A nanobody designed against a VapC family PIN domain ribonuclease

The target is a VapC toxin family PIN domain ribonuclease from unclassified Acidobacteriota, possibly a single domain of the protein, with the sequence: MTTAVDSMVLIDLFQQETRWAPRAATAIDHAIRSGRLVACDVVWAEVAGRFGSDDVFAAAMAELSVEFDGIAEAAATRAGRLWRSFRQSGGVRRDRIVPDFLVGAHAVERADALLTRDRGFYRRYFKGLQIIEP

The starting binder is a nanobody (VHH) of 122 residues: QVQLQESGGGLVQAGDSLRLSCTTSGSTFNILNLGWFRQAPGEEREFGASITLLGRTNYADSVKGRFTISRDNAKNTVYLQMNSLKAEDTAVYYCAASQSRGPRDASDYQYWGQGTQVTVSS

Backbone model:
């Protein structure tokens, strides 16, 4: 089984956030035992930007067995299509919406499930995508 | 910088229990492992127990079944519950933190507390 993970789940774990880190740890451990844990370009960049050096970031991702898995043309096009539909329906979440569409589209194309705290967005726009909540 | 402060050491009788605490402060974002080491007089620092970011635990054979490492993220604290203490457990106990995948070697830990004395009388 291949599980894609979003940035907030990883960040909750790395910052040892009181409420969410234990739940993220359990979900990530289960994903690793069930197969592969992957992160797309968007997630990789957002998490990497939270670290003070690339070496420490690389060690942290390796400790969690998170593999980089790039966004391909099909996923990018799907994200663009969803963005078009979102704009045409009068959607208002503009500051994060294209990154979130890319994360969801990558998961649909490259994974069996997406591990995220934001189940509402992904269930609404990515029907049939299995959502794993921490 | 990560600061570690141990507490809870003391003098106890063989067979007793004791719980050590280690509070962490500073920049903990990149800490992947927390551990407890101990050092008896004239000996090298010895691995006791560790806990990973995912909550997986490891123990030295000499303490397995008697010691339990745990953490409480709300309190930024890692604990060592020591049961069935023996005279051989007498040592200074050190809390340590690692930014890398640390097996059981002290050299894999970059941050150390000052230590707390545990003395077990027979």
């Amino acid at each position: 089984m291949t599980t894609a993970v979003d940035s907030m789940v990883l960040i909750d774990l790395f910052q040892q956030e009181t409420r969410w880190a234990p739940r993220a740890a359990t979900a990530i451990d289960h994903a690793i035992r069930s197969g592969r844990l992957v992160a797309c370009d968007v997630v990789w960049a957002e998490v990497a930007g939270r670290f003070g050096s690339d070496d420490v970031f690389a060690a942290a991702m390796a400790e969690l067995s998170v593999e980089f898995d790039g966004i391909a043309e099909a996923a990018a096009t799907r994200a663009g299509r969803l963005w078009r539909s979102f704009r045409q329906s009068g959607g208002v979440r503009r500051d994060r919406i294209v990154p979130d569409f890319l994360v969801g589209a990558h998961a649909v194309e490259r994974a069996d499930a997406l591990l995220t705290r934001d189940r509402g967005f992904y269930r609404r726009y990515f029907k049939g995508l299995q959502i794993i909540e921490p | 910088q990560v600061q570690l402060q141990e507490s809870g050491g003391g003098l106890v009788q063989a067979g007793d229990s004791l719980r050590l605490s280690c509070t962490t402060s500073g920049s903990t974002f990149n800490i992947l492992n927390l551990g407890w080491f101990r050092q008896a007089p004239g000996e090298e620092r010895e691995f006791g127990a560790s806990i990973t970011l995912l909550g997986r635990t490891n123990y030295a054979d000499s303490v397995k079944g008697r010691f339990t490492i745990s953490r409480d993220n709300a309190k930024n604290t890692v604990y060592l519950q020591m049961n069935s203490l023996k005279a051989e457990d007498t040592a200074v106990y050190y809390c340590a933190a690692s930014q890398s995948r640390g097996p059981r070697d002290a050299s894999d830990y970059q941050y150390w507390g000052q230590g707390t004395q545990v003395t077990v009388s027979s």

The site is mostly helical. It offers nonpolar residues such as Leu13, Phe14, Ala25, Ile28, Val56, Ala59, Ala60 and Leu64, along with the charged Asp29, Arg33 and Glu63 and a loop residue, Gln16. Numbering runs sequentially along each chain and follows no antibody scheme. All structures and outcomes here are computed, and none is measured. Every mutation is made in the binder, on the current lead, which at first is the starting design.

Round 1. With p.Arg101Thr in CDR3, predicted affinity is about the same. The arginine lies against target Glu63 and forms a salt bridge with it, whereas threonine packs on Ala59 and Glu63 without a charge. The salt bridge seems dispensable, perhaps because the added packing makes up for it. The current lead keeps Arg101.

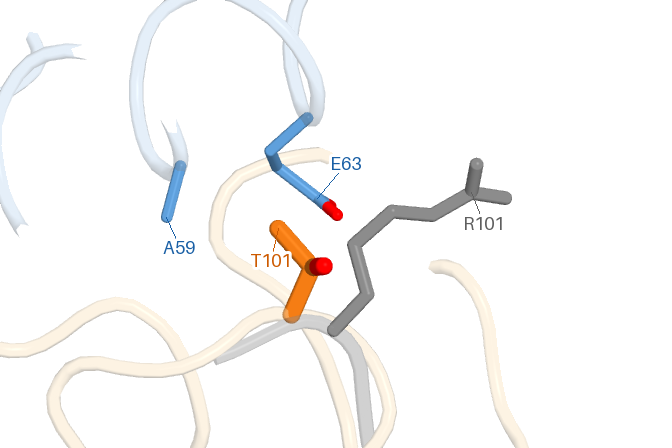
Close-up of p.Arg101Thr, with the old side chain in gray, the new one in orange, and target residues Ala59 and Glu63 in blue. Dashes in these pictures mark polar contacts in a single prediction; some don't hold up in repeat predictions, and the text doesn't count them.

Round 2. The CDR1 mutation p.Thr28Asn is expected to reduce affinity greatly. Thr28 hydrogen-bonds through its backbone to target Gln16, and the asparagine variant has no reliably modelled binding mode. Since that bond does not use the side chain, the contacts leave the loss unexplained. Thr28 is retained.

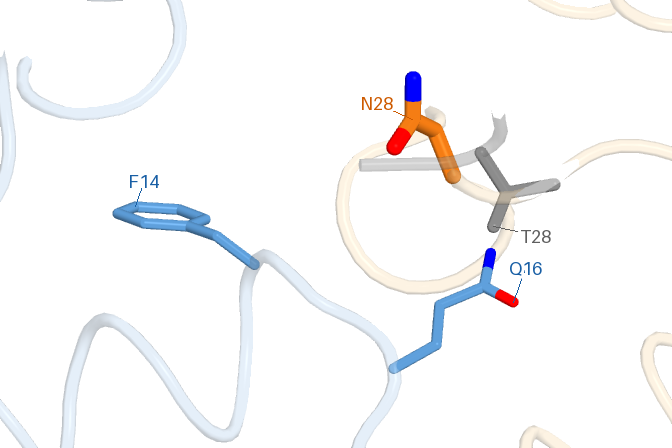
The p.Thr28Asn mutation, shown with target Phe14 and Gln16.

Round 3. In CDR2, p.Arg56His ranks about level with the current lead. Arg56 forms a salt bridge with target Asp29 but also sits near the like charge of target Arg33. Histidine hydrogen-bonds to Asp29 instead, so giving up both an attraction and a repulsion may amount to an even trade. The mutation is not carried forward.

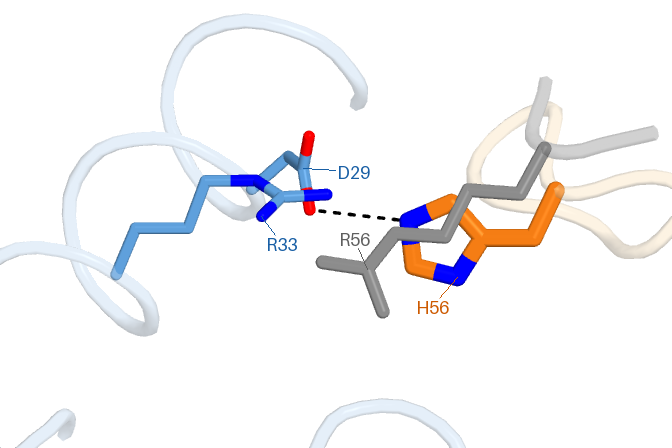
The p.Arg56His mutation beside target Asp29 and Arg33.

Round 4. The modelled interaction gets much weaker with p.Leu53Arg in CDR2. Leucine rests on target Leu13 and Phe14, and with arginine the nanobody cannot be placed with confidence. A long, charged side chain is probably a poor match for this nonpolar surface. Leu53 stays.

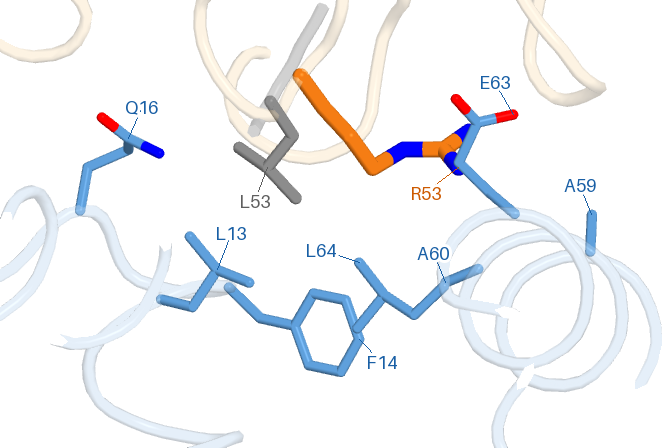
Close-up of p.Leu53Arg among target residues including Leu13, Phe14 and Leu64.

Round 5. For p.Phe29Leu in CDR1, predicted affinity hardly moves. The phenylalanine spans target Phe14, Gln15, Arg50 and Phe51, while the smaller leucine reaches only Phe14 and Gln15. This suggests that the reach toward Arg50 and Phe51 adds little. The current lead is unchanged.

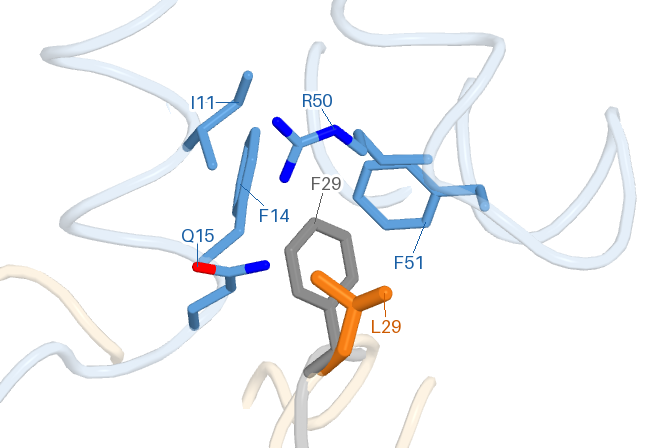
The p.Phe29Leu mutation with target Phe14, Gln15, Arg50 and Phe51.

Round 6. Introducing p.Asn33His in CDR1 is expected to enhance affinity. Asparagine only grazes target Glu63, but histidine forms a hydrogen bond with it, and binder Arg101 stops packing on that glutamate. The ring probably holds a donor within better reach of the carboxylate. This variant becomes the current lead.

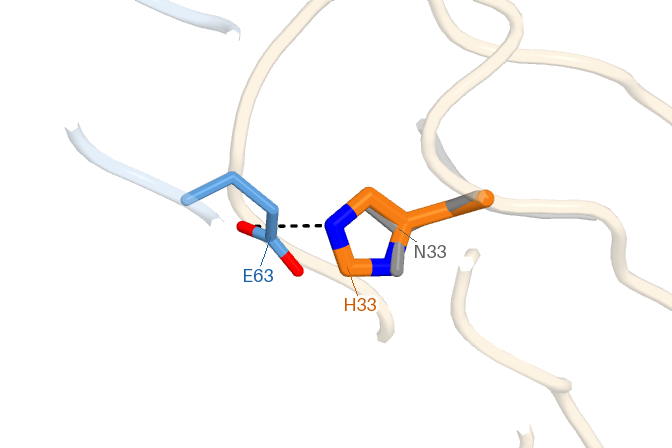
Close-up of p.Asn33His and target Glu63.

Round 7. The CDR2 variant p.Leu54Ala ranks far worse. Leu54 sits against a hydrophobic patch made by target Ala25, Ile28 and Leu64, and the alanine variant yields no trustworthy model of the complex. A methyl group is presumably too small to cover the patch. The mutation is discarded.

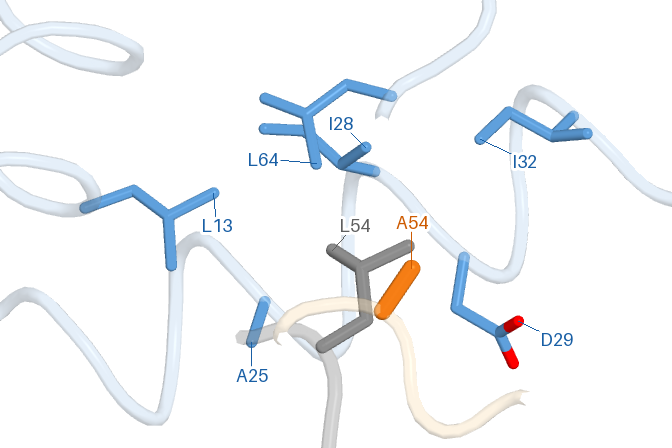
The p.Leu54Ala mutation facing target residues including Ala25, Ile28 and Leu64.

Round 8. With p.Thr28Leu in CDR1, predicted affinity increases. In the current lead, Thr28 only brushes target Phe14. Leucine packs on target Gln16 and restores the backbone hydrogen bond to it seen in the starting design. Binder Ile31 also gains a backbone bond to Gln16, and Arg101 now packs on target Ala62 and Glu63. A larger nonpolar side chain may seat the loop in a way that the polar asparagine of round 2 cannot. Leu28 joins His33 in the current lead.

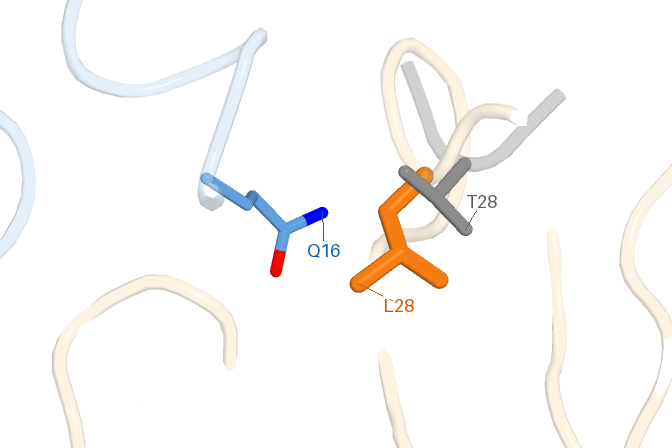
Close-up of p.Thr28Leu and target Gln16.

Round 9. Predicted affinity decreases sharply with p.Leu53Met in CDR2. Leu53 by now contacts target Leu13, Phe14 and Gln16, and the methionine variant settles into no dependable binding mode. Methionine is hydrophobic too, so charge alone seems not to account for the sensitivity of this position. Both it and arginine are longer and more flexible than leucine, whose compact, branched shape may be what fits. Leu53 is kept.

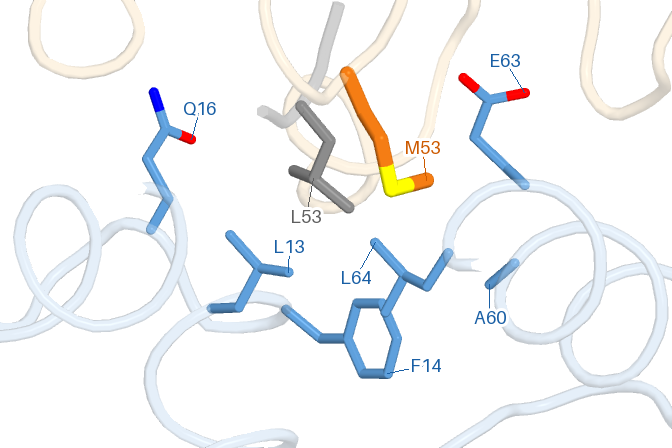
The p.Leu53Met mutation among target residues including Leu13, Phe14 and Gln16.

Round 10. The modelled interaction gets stronger with p.Asn30Gly in CDR1. Asparagine packs on target Phe51 and Val56, whereas glycine makes only glancing contact with these and with Phe14. Binder Gln99, in CDR3, now packs on Val56. Removing the side chain may relieve an awkward polar fit against nonpolar residues, or let the loop bend more freely. Gly30 is added to the current lead.

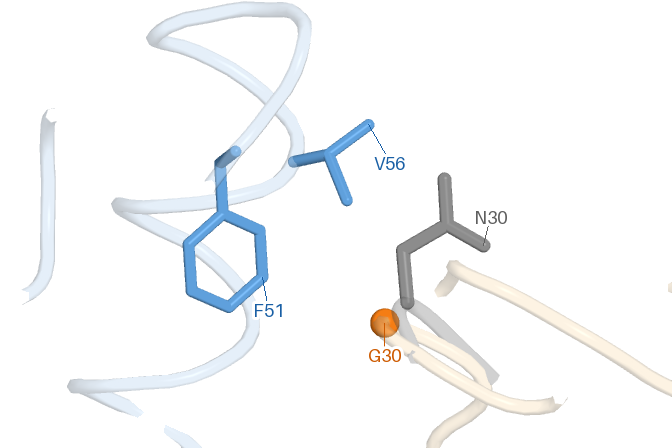
Close-up of p.Asn30Gly with target Phe51 and Val56.

Round 11. In CDR3, p.Gln99Tyr is expected to reduce affinity by a large margin. The packing of glutamine on target Val56 gives way to a faint contact between tyrosine and target Ala59. Binder Leu28, Ile31 and Arg71, a framework residue, all lose their hydrogen bonds to target Gln16. The bulky ring therefore appears to shift the nanobody as a whole. Gln99 remains.

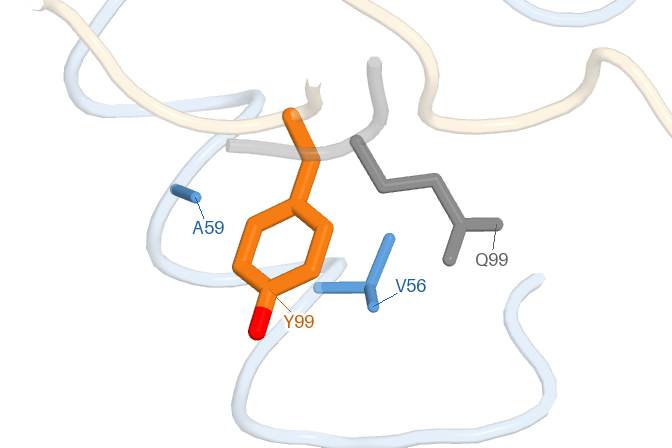
The p.Gln99Tyr mutation near target Val56 and Ala59.

Round 12. The CDR1 mutation p.Leu32Asn leaves the modelled interaction essentially as it is. Leucine lies across target Ala59, Ala60 and Glu63, and asparagine keeps only the Glu63 contact. Packing on the alanines seems to matter little, and a polar residue of similar size is tolerated. The current lead keeps Leu32.

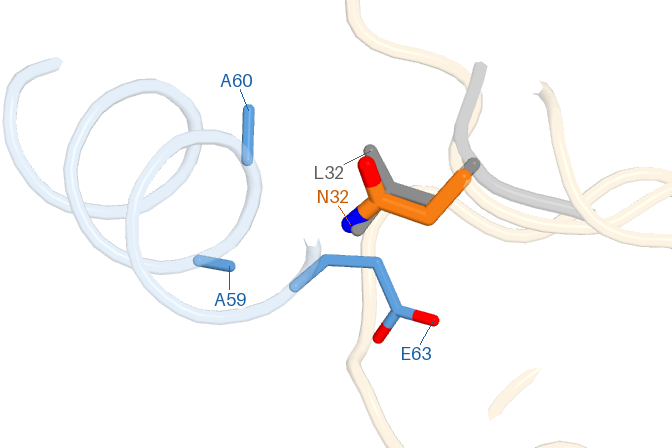
Close-up of p.Leu32Asn with target Ala59, Ala60 and Glu63.

Round 13. At the same position, p.Leu32Tyr ranks worse. Tyrosine also trades the broader contact of leucine for target Glu63 alone, and binder Arg101 loses its packing on target Ala62. Because asparagine leaves the same alanines at no evident cost, the size of the ring is the likelier cause. The variant is set aside.

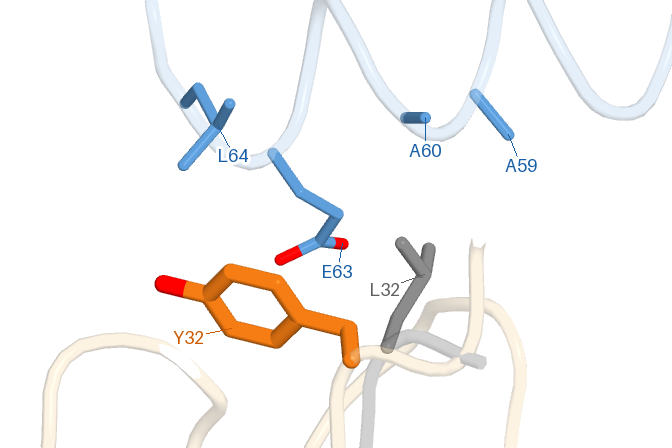
The p.Leu32Tyr mutation with target Ala59, Ala60, Glu63 and Leu64.

Round 14. With p.Leu54Asp in CDR2, the modelled interaction gets far weaker. Leucine covers target Ala25, Ile28 and Leu64, but aspartate only skims Ala25. Binder Arg56 leaves target Asp29 and Arg33 for a salt bridge with Glu63, binder Leu32 loses Glu63, and binder Asn73 gains a backbone hydrogen bond to target Thr18. These changes point to a displaced nanobody. As with alanine, the likely cause is the loss of nonpolar bulk on the patch. Leu54 is retained.

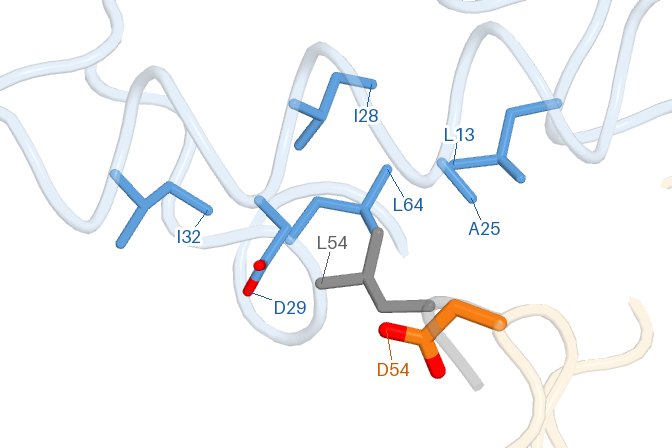
Close-up of p.Leu54Asp facing target residues including Ala25, Ile28 and Leu64.

Round 15. For p.Ile31His in CDR1, predicted affinity decreases steeply. Ile31 hydrogen-bonds through its backbone to target Gln16, while histidine packs on target Ala60 and Glu63 instead. Binder Gly30 gains a backbone-to-backbone bond with target Phe14, and binder Leu32 loses target Ala59. The loop appears to rearrange, and its new contacts do not seem to repay what is lost. Ile31 stays.

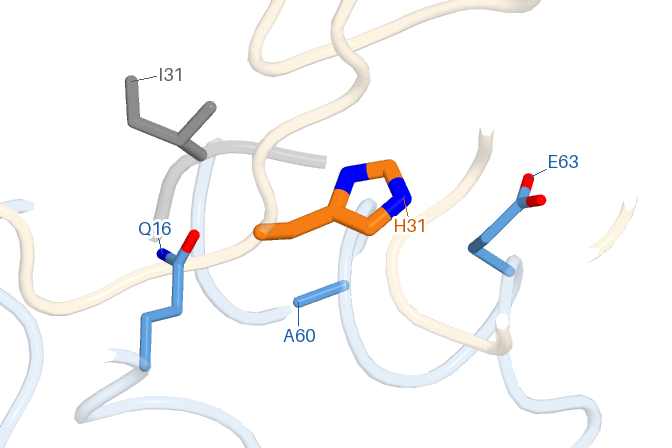
The p.Ile31His mutation with target Gln16, Ala60 and Glu63.

The best design overall is the lead from round 10, p.Thr28Leu + p.Asn30Gly + p.Asn33His, with every change in CDR1. It ranks far better than the starting design, and its interface is predicted with confidence. Its sequence is: QVQLQESGGGLVQAGDSLRLSCTTSGSLFGILHLGWFRQAPGEEREFGASITLLGRTNYADSVKGRFTISRDNAKNTVYLQMNSLKAEDTAVYYCAASQSRGPRDASDYQYWGQGTQVTVSS

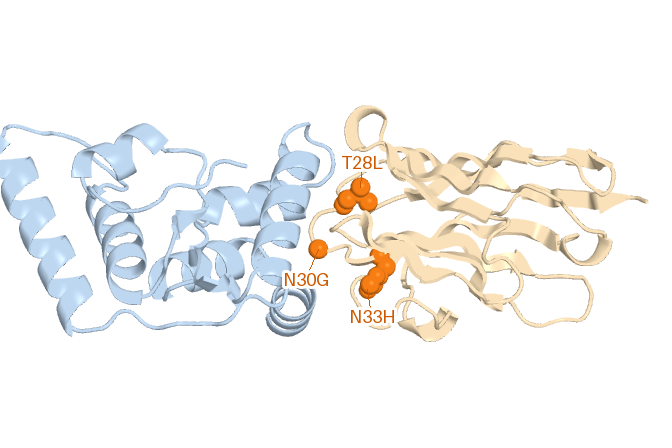
The whole final complex, with the target in pale blue, the binder in pale orange and the side chains that differ from the start as orange spheres.

For this target, the predictions favor a pair of CDR2 leucines: Leu53 on target Leu13 and Phe14, and Leu54 on target Ala25, Ile28 and Leu64. They also favor a set of hydrogen bonds around target Gln16, made by the backbones of binder Leu28 and Ile31 and by framework Arg71 and Asn73. Within CDR1 the preferred residues are leucine at 28, glycine at 30, isoleucine at 31 and histidine at 33, although the bond from His33 to target Glu63 is not among the main contacts of the final model. In CDR3, glutamine at 99 suits target Val56.

There is more freedom at binder positions 29, 32, 56 and 101, where leucine, asparagine, histidine and threonine, respectively, each leave predicted affinity about the same, and neither arginine salt bridge appears essential. The predictions argue against longer side chains at 53, small or charged ones at 54, asparagine at 28, histidine at 31, and tyrosine at 32 or 99.